Nanobody replacements against a D-alanyl-D-alanine carboxypeptidase-related protein

The target was a D-alanyl-D-alanine carboxypeptidase-related protein from Alteromonadales, or possibly one domain of it: MHPAAAKAFAAMQHQAAKAGIKLAVTSGYRSFERQLAIWNAKATGKRPLLDAKGQPLDGSSLDADKLIDTILLWSALPGCSRHHWGTDLDVFDAARIEKDALKLEAWEYAKDGPCHALANWLIESGEAFGFFLPYQAGKSGVSPEPWHISFAPAAQFAINQFDTNLLRSVIAASDMALKDTVLLRLDTLVERYVRHFAAPSFTFDELDLRHE

The starting nanobody, numbered sequentially like the target and not by an antibody scheme, was: QVQLQESGGGLVQPGGSLRLSCAASGFTFSDYHMSWVRQAPGEGREWVSYISPILNIKYYADSVKGRFTIARDNVKNTLYLLMDSLKSDDTAVYYCARVNKDRIRVGRIRYLDVWGQGTQVTVSS

Computed backbone of the complex, before any changes:
């Protein structure tokens, strides 16, 4: 994580504690190779595949396009995750749920869920520290993720440097499951899952991720 | 003693520009989120703009977005509001205000714990 982003997050954690919220990270940076392993495990049945309602389904009878679309309901295409940039965090309220009990499901952040107070606090206060929620209903290609926050100054640099042709080359050289179909659809997938997100409501000076 | 003192207000014609300054003393200015708030005659207070102490993250009310620019100089302990394309309904007393370090919220006037005396801005033909 960029040093300025780390300092901003620490300040945000301190402020959340004053509201009785123990803001903690369950996921941060994720490499292309780590996301690729998740993708391949879901595509081959080694890891659960979930429908739009979050219920398990058997992917072995799905054609390539349907299997891709089903994986993308809950998992990023390798190379298209904001977690690759080191700007984005999945967070929870460690005062109200242990990390190993957390499933990262919407109900955990909704009314009566253990992270509901955190979810409301992030909406009210996260922007004061440069963090926003990129995945919101009707505003993003990725489904709503109330746990997912993004540090806008650094994330803006990353999105501005995103190069679909470079990603195409990386995917072509990899052992990605469903590779041929992914490559045929790549421009559309990037538009939906990388370029379409809920923009922050504030202005800021962009941070160069190459400078630490 | 903690103080904020505004200056730079005045009379200006529609379409004109002004630069407001706010001198801060008695606290570590560079640690605090800061806001501008205005109050038109007969109206309640309206939040105008906000700036963070780290990375100058900036926010504007919709009514001023694109016309006003907030800035800070942590060496001089000074907050600024650059106002361009002024309209008659920008006429107000403009206040510099410090955000409470224990209740950091953008756009919430209730959480502003130190206020300046204000400077009058009048936009009139």
């Amino acid at each position: 994580m960029h040093p300025a982003a780390a300092k901003a997050f620490a300040a945000m954690q301190h402020q959340a504690a004053k509201a009785g919220i123990k803001l903690a990270v369950t996921s941060g940076y994720r490499s292309f190779e780590r996301q690729l392993a998740i993708w391949n495990a879901k595509a081959t049945g080694k890891r659960p595949l979930l429908d739009a309602k979050g219920q398990p389904l058997d992917g072995s009878s799905l054609d390539a396009d349907k299997l891709i679309d089903t994986i993308l309901l809950w998992s990023a295409l390798p190379g298209c995750s904001r977690h690759h940039w080191g700007t984005d965090l999945d967070v929870f309220d460690a005062a109200r749920i242990e990390k190993d009990a957390l499933k990262l499901e919407a109900w955990e952040y909704a009314k009566d869920g253990p992270c509901h107070a955190l979810a409301n606090w992030l909406i009210e206060s996260g922007e004061a520290f440069g963090f926003f929620l990129p995945y919101q209903a009707g505003k993003s290609g990725v489904s709503p993720e109330p746990w997912h926050i993004s540090f806008a100054p650094a994330a803006q640099f990353a999105i501005n440097q995103f190069d679909t042709n470079l990603l195409r080359s990386v995917i072509a050289a990899s052992d990605m499951a469903l590779k041929d179909t992914v490559l045929l659809r790549l421009d559309t997938l990037v538009e939906r899952y990388v370029r379409h997100f809920a923009a922050p409501s504030f202005t800021f000076d962009e941070l160069d991720l190459r400078h630490e | 003693q903690v103080q904020l003192q505004e200056s730079g207000g005045g009379l200006v014609q529609p379409g004109g520009s002004l630069r407001l300054s706010c001198a801060a003393s008695g606290f570590t200015f560079s640690d605090y989120h800061m806001s501008w708030v205005r109050q038109a005659p007969g109206e309640g207070r309206e939040w105008v703009s906000y700036i963070s102490p780290i990375l100058n993250i900036k926010y504007y009310a919709d009514s001023v977005k694109g016309r006003f620019t907030i800035a800070r100089d942590n060496v001089k302990n000074t907050l600024y509001l650059l106002m361009d394309s002024l309209k008659s309904d920008d006429t107000a007393v403009y206040y510099c205000a410090r955000v409470n370090k224990d209740r950091i919220r953008v756009g919430r006037i209730r959480y502003l714990d130190v206020w300046g005396q204000g400077t009058q801005v009048t936009v009139s033909s």

All structures and all rises or falls in binding were computed predictions, and none was checked by experiment.

The first variant, K58F in the binder's CDR2, ranked lower than the starting sequence. It exchanged a flexible, positively charged side chain for an aromatic ring. Neither sequence could be placed reliably on the target, so there were no dependable contacts to explain the difference.

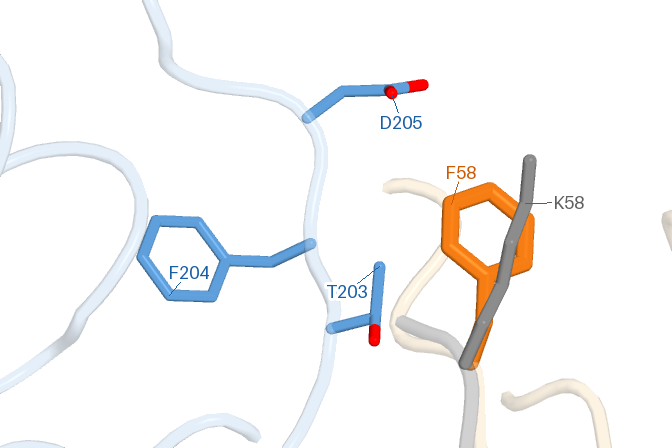
K58F near target T203, F204 and D205, with the old side chain in gray, the new one in orange and target residues in blue. Only one of the repeated predictions is pictured each time, with dashes for its possible hydrogen bonds; the discussion ignores those that don't recur across predictions.

With I104D in CDR3, computed binding went down. A hydrophobic side chain became a short, acidic one, but the binding position was uncertain both before and after, which left the cause open.

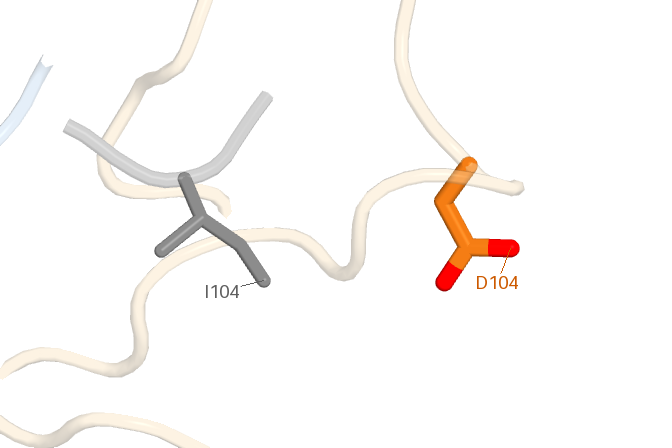
I104D, with the old binder laid onto the new pose and no target residue close enough to draw.

H33L in CDR1 gave a lower predicted affinity than the starting sequence. Leucine removed histidine's ring and its ability to form hydrogen bonds. Without a trustworthy pose for either sequence, the result could not be tied to a particular contact.

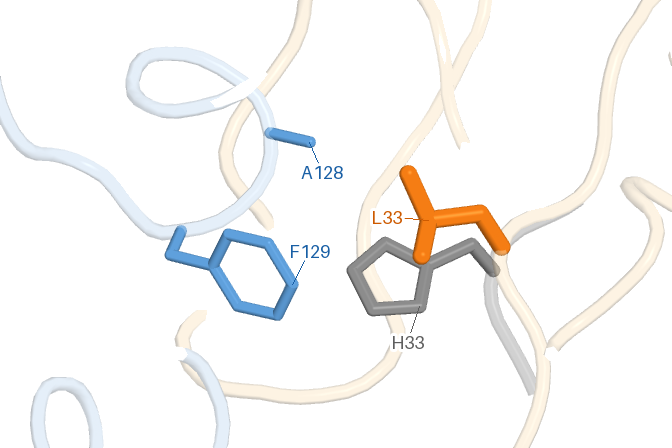
H33L beside target A128 and F129.

N56D in CDR2 ranked higher and became the parent sequence, the best design so far and the base for further replacements. The nanobody now took a defined position on the target, although D56 itself made no lasting contact. Aspartate is close to asparagine in size but negatively charged, so the benefit may have come indirectly, through loop shape or overall charge.

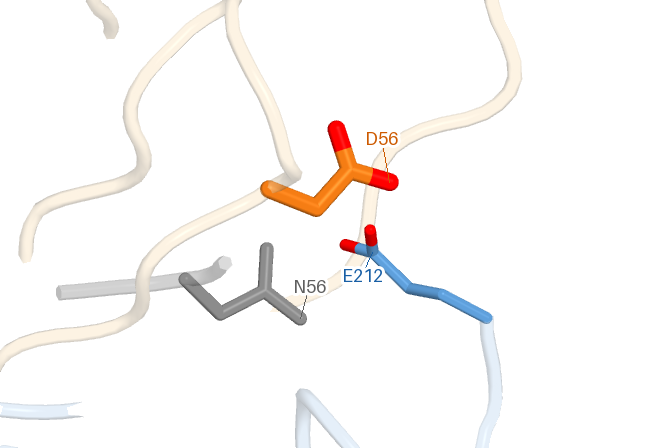
N56D, shown with target E212.

Introducing D102P into CDR3 of the new parent sequence sent computed binding sharply down. D102 had only grazed target Q15 and K18, yet with proline the binder had no reliable pose. Proline restricts the backbone and lacks an amide hydrogen, so a distorted loop seemed a likelier cause than the loss of those light contacts.

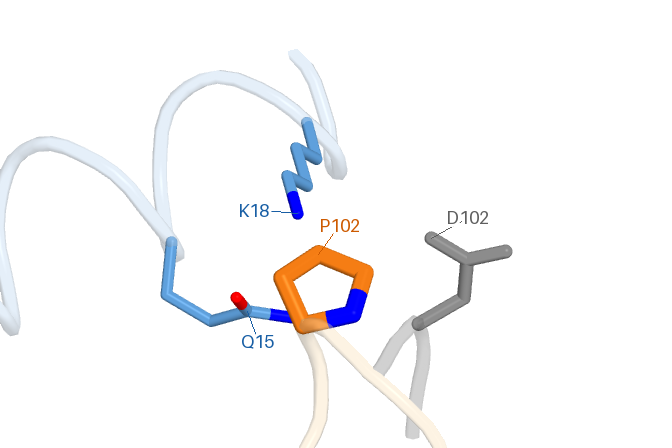
D102P laid onto the earlier design's pose, with target Q15 and K18.

The modelled interface deteriorated with L55G in CDR2. L55 had rested against A4 in a target helix, whereas the glycine variant could not be placed with confidence. Removing the side chain probably gave up a useful hydrophobic contact and may also have loosened the loop.

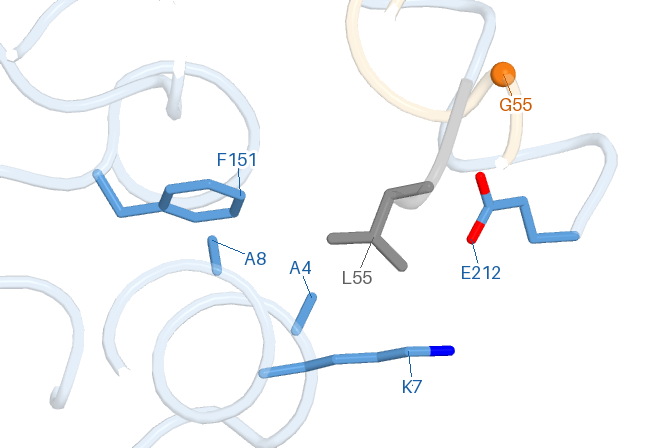
L55G laid onto the earlier design's pose, with target A4, K7, A8, F151 and E212.

V106Y in CDR3 ranked far lower than the parent sequence. Valine had nestled against target A128 and F202, and with tyrosine no dependable pose remained. A small nonpolar side chain suits contact with a methyl group and a phenyl ring, and the much larger tyrosine probably could not fit in the same space.

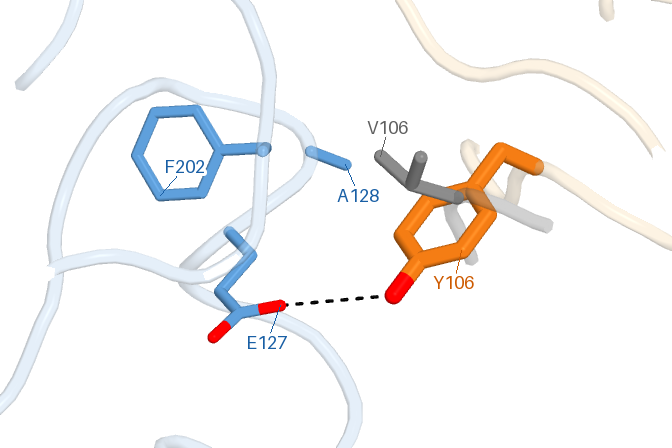
V106Y with target E127, A128 and F202.

At the same position, V106T made predicted affinity much lower. The packing against target A128 and F202 gave way to an uncertain binding position. Threonine has nearly the shape of valine, with a hydroxyl in place of one methyl group, which suggested that this site needed nonpolar character as well as a suitable size.

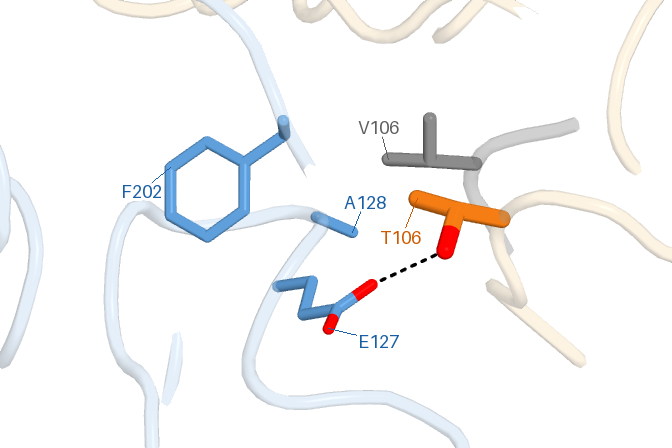
V106T beside target E127, A128 and F202.

Computed binding went up with R103K in CDR3, and the parent sequence became N56D/R103K. Arginine had only brushed target Q15, and lysine kept the charge without holding any target contact. Elsewhere, binder Y50 gained a hydrogen bond to the backbone of target A128, and binder I57 settled against target F129 and G130, while binder R105 stopped packing against target S125. The smaller side chain may have helped by letting CDR2 sit more closely on the target.

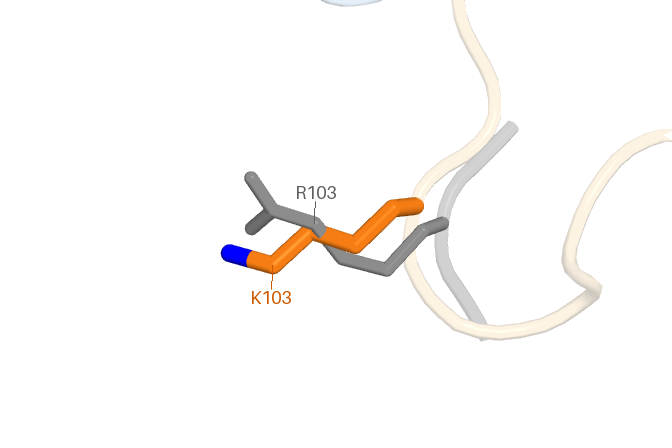
R103K, with no target residue near enough to draw.

R110E, a charge reversal in CDR3, ranked lower. Neither residue engaged the target consistently, but other contacts shifted. Binder S52 gained a hydrogen bond to the target A128 backbone as binder Y50 lost its own, and binder I54 met target F129 and F151. Meanwhile, binder H33 came off target F129, and framework W47 came off target F202. The effect appeared indirect, with the new contacts perhaps failing to compensate for the lost aromatic packing.

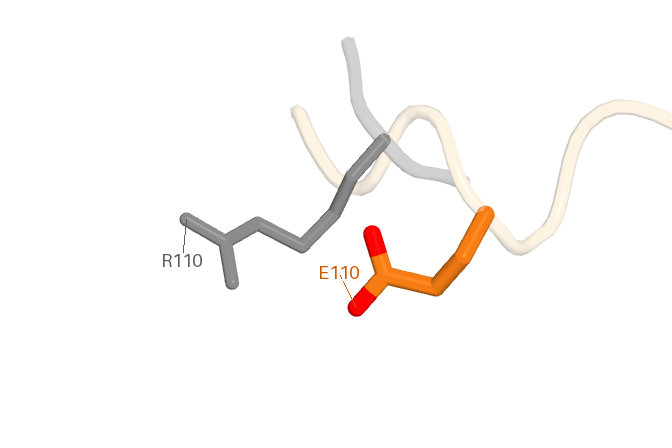
R110E, with no target residue within drawing distance.

Predicted affinity was lower for K101I in CDR3. Both residues formed a hydrogen bond to target Q15 through their backbone, so that contact did not explain the result. Farther away, binder Y59 gained a hydrogen bond to the target G130 backbone but left target F204. The bond from binder Y50 to target A128 also disappeared, as did the backbone pairing of binder K58 with target D205. The cost may therefore have come from a shift in how CDR2 was seated.

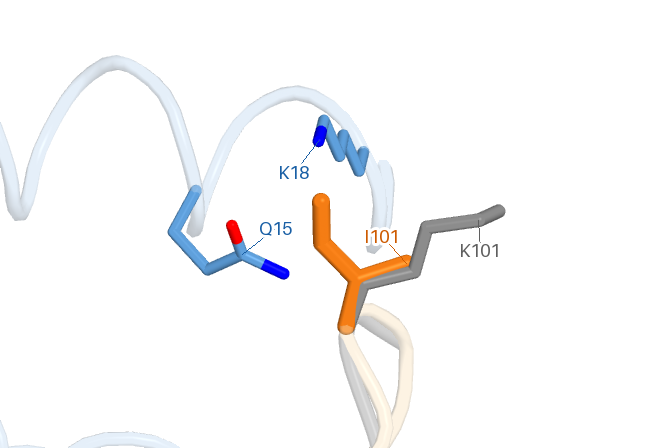
K101I near target Q15 and K18.

With V106A, the modelled interface deteriorated severely. Where valine had lain against target A128 and F202, alanine left the binder without a well-defined pose. Alanine is nonpolar but lacks valine's branches, and it was probably too small to fill the site.

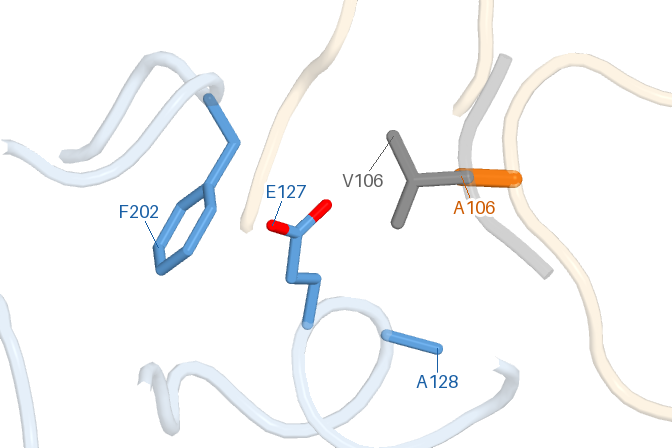
V106A, shown with target E127, A128 and F202.

K58T in CDR2 brought computed binding down. The backbone of K58 had paired with that of target D205, whereas T58 paired with target T203 and also bonded to that residue's backbone through its side chain. Binder H33 and I57 both lost contact with target F129, and binder Y50 lost its hydrogen bond to target A128. The changed pairing along this target loop may have drawn the binder away from more valuable packing.

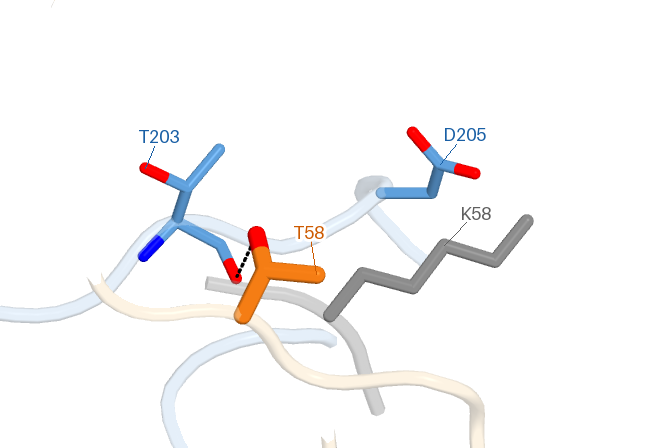
K58T with target T203 and D205.

The CDR3 replacement G107Y ranked far lower. Glycine had made only glancing contact with target F202, and the tyrosine variant had no reliable placement. Although a nearby phenylalanine might seem a good partner for a ring, there may have been no room for one, or the loop may have needed backbone angles that glycine adopts most easily.

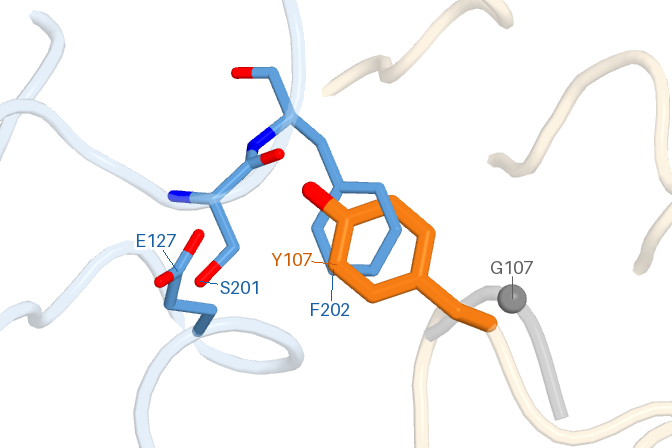
G107Y laid onto the earlier design's pose, with target E127, S201 and F202.

The modelled interface improved with R105K in CDR3, making N56D/R103K/R105K the parent sequence. Lysine kept arginine's packing and salt bridge with target E124 but gave up its hydrogen bond to target S125. Binder Y111 now lay against E124 and hydrogen-bonded to it, and binder V106 gained contact with target E127. The bond from binder Y50 to target A128 was lost, along with the packing of binder I104 on target F129. A slimmer cation may have satisfied the glutamate while leaving room for the tyrosine to approach.

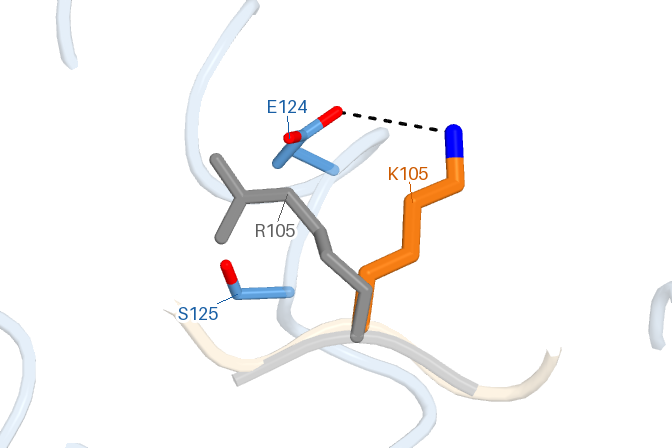
R105K beside target E124 and S125.

On that parent sequence, K101A gave a much lower predicted affinity. Alanine retained the backbone hydrogen bond to target Q15 and added one to target K18. Binder Y59 also bonded to the target G130 backbone, and binder I104 regained target F129. However, binder I57, D62 and V106 lost their contacts with target F129, T203 and E127, respectively. Together with K101I, this suggested that the lysine side chain mattered indirectly, since the local contacts explained neither result.

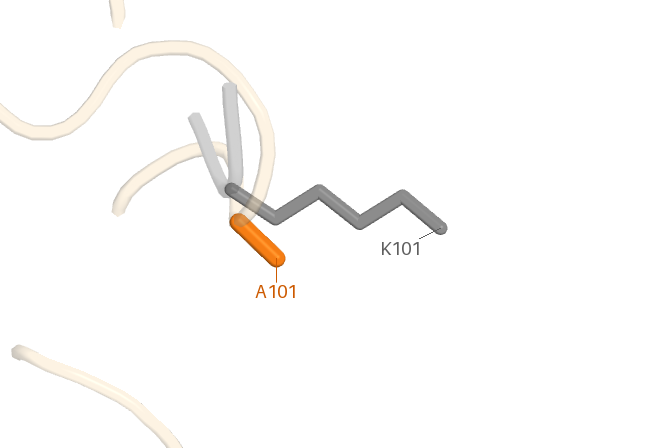
K101A, with no target residue close enough to show.

Computed binding went down steeply with V106I. Isoleucine touched the same target residues as valine, E127, A128 and F202, but binder I57 lost its packing against target F129 and G130. The extra carbon may have propped the surfaces apart. Taken with the tyrosine, threonine and alanine variants, this pointed to a nonpolar site closely matched to valine's size.

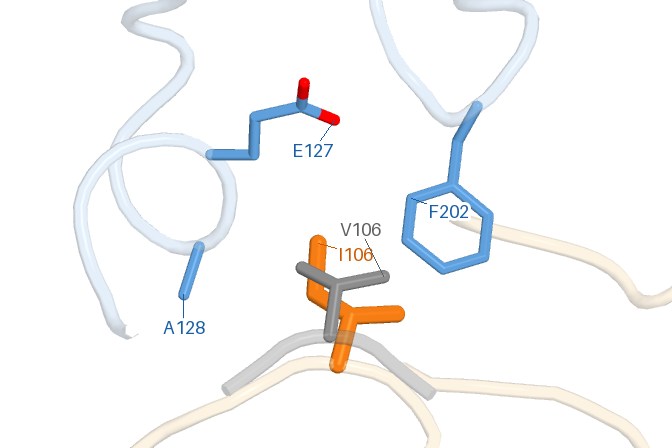
V106I near target E127, A128 and F202.

Y50N in CDR2 ranked far lower than the parent sequence. Tyrosine had pressed against target A128, whereas the shorter, polar asparagine made no persistent contact. Binder H33 and Y59 gained hydrogen bonds to the A128 backbone, but H33 left target F129, and binder I57 moved from target F129 and G130 to F204. The ring probably supported the surrounding packing in a way that new hydrogen bonds could not replace.

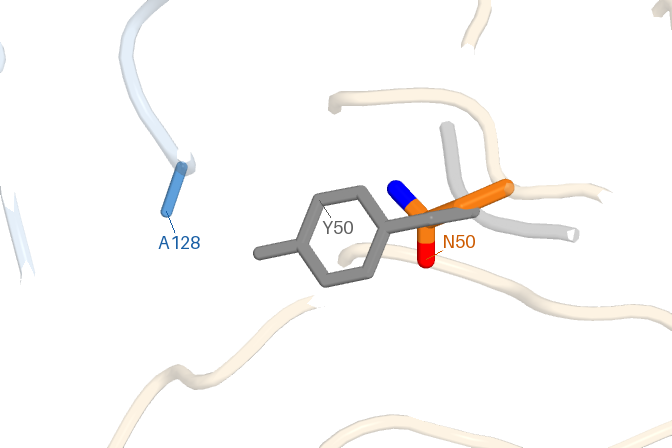
Y50N beside target A128.

The best design overall was N56D/R103K/R105K, which ranked far higher than the starting sequence and had a confidently predicted interface: QVQLQESGGGLVQPGGSLRLSCAASGFTFSDYHMSWVRQAPGEGREWVSYISPILDIKYYADSVKGRFTIARDNVKNTLYLLMDSLKSDDTAVYYCARVNKDKIKVGRIRYLDVWGQGTQVTVSS

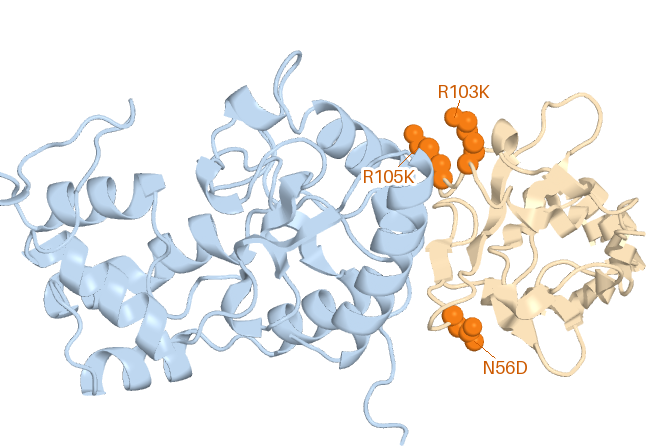
The whole final complex, with the target in pale blue, the binder in pale orange and the side chains changed by N56D/R103K/R105K as orange spheres.

The predictions favored a binder that covered target E127 to G130 and F202 with closely fitted nonpolar and aromatic side chains. Binder position 106 needed valine, as the larger, smaller and more polar replacements tried all ranked far lower. Glycine was preferred beside it at 107, and tyrosine at 50. Binder H33, W47, I57 and Y59 completed this patch, although the latter three were never varied. Leucine at binder position 55 supplied further hydrophobic packing against target A4, K7, A8 and L207.

Around that patch, the predictions favored lysine at binder position 105, which engaged target E124 together with binder Y111. In the best design, binder K58 and Y60 paired their backbones with target D205 and T203, and binder D62 added a hydrogen bond to T203. Aspartate at 56 and lysine at 101 and 103 were also preferred in the binder, apparently for indirect reasons. The changes to avoid were proline at 102, bulk at 107, charge reversal at 110 and trimming of the side chains at 50, 55 or 101. Variants that gained hydrogen bonds while pulling binder H33 or I57 off target F129 consistently ranked lower, so the predictions favored preserving that packing over adding polar contacts.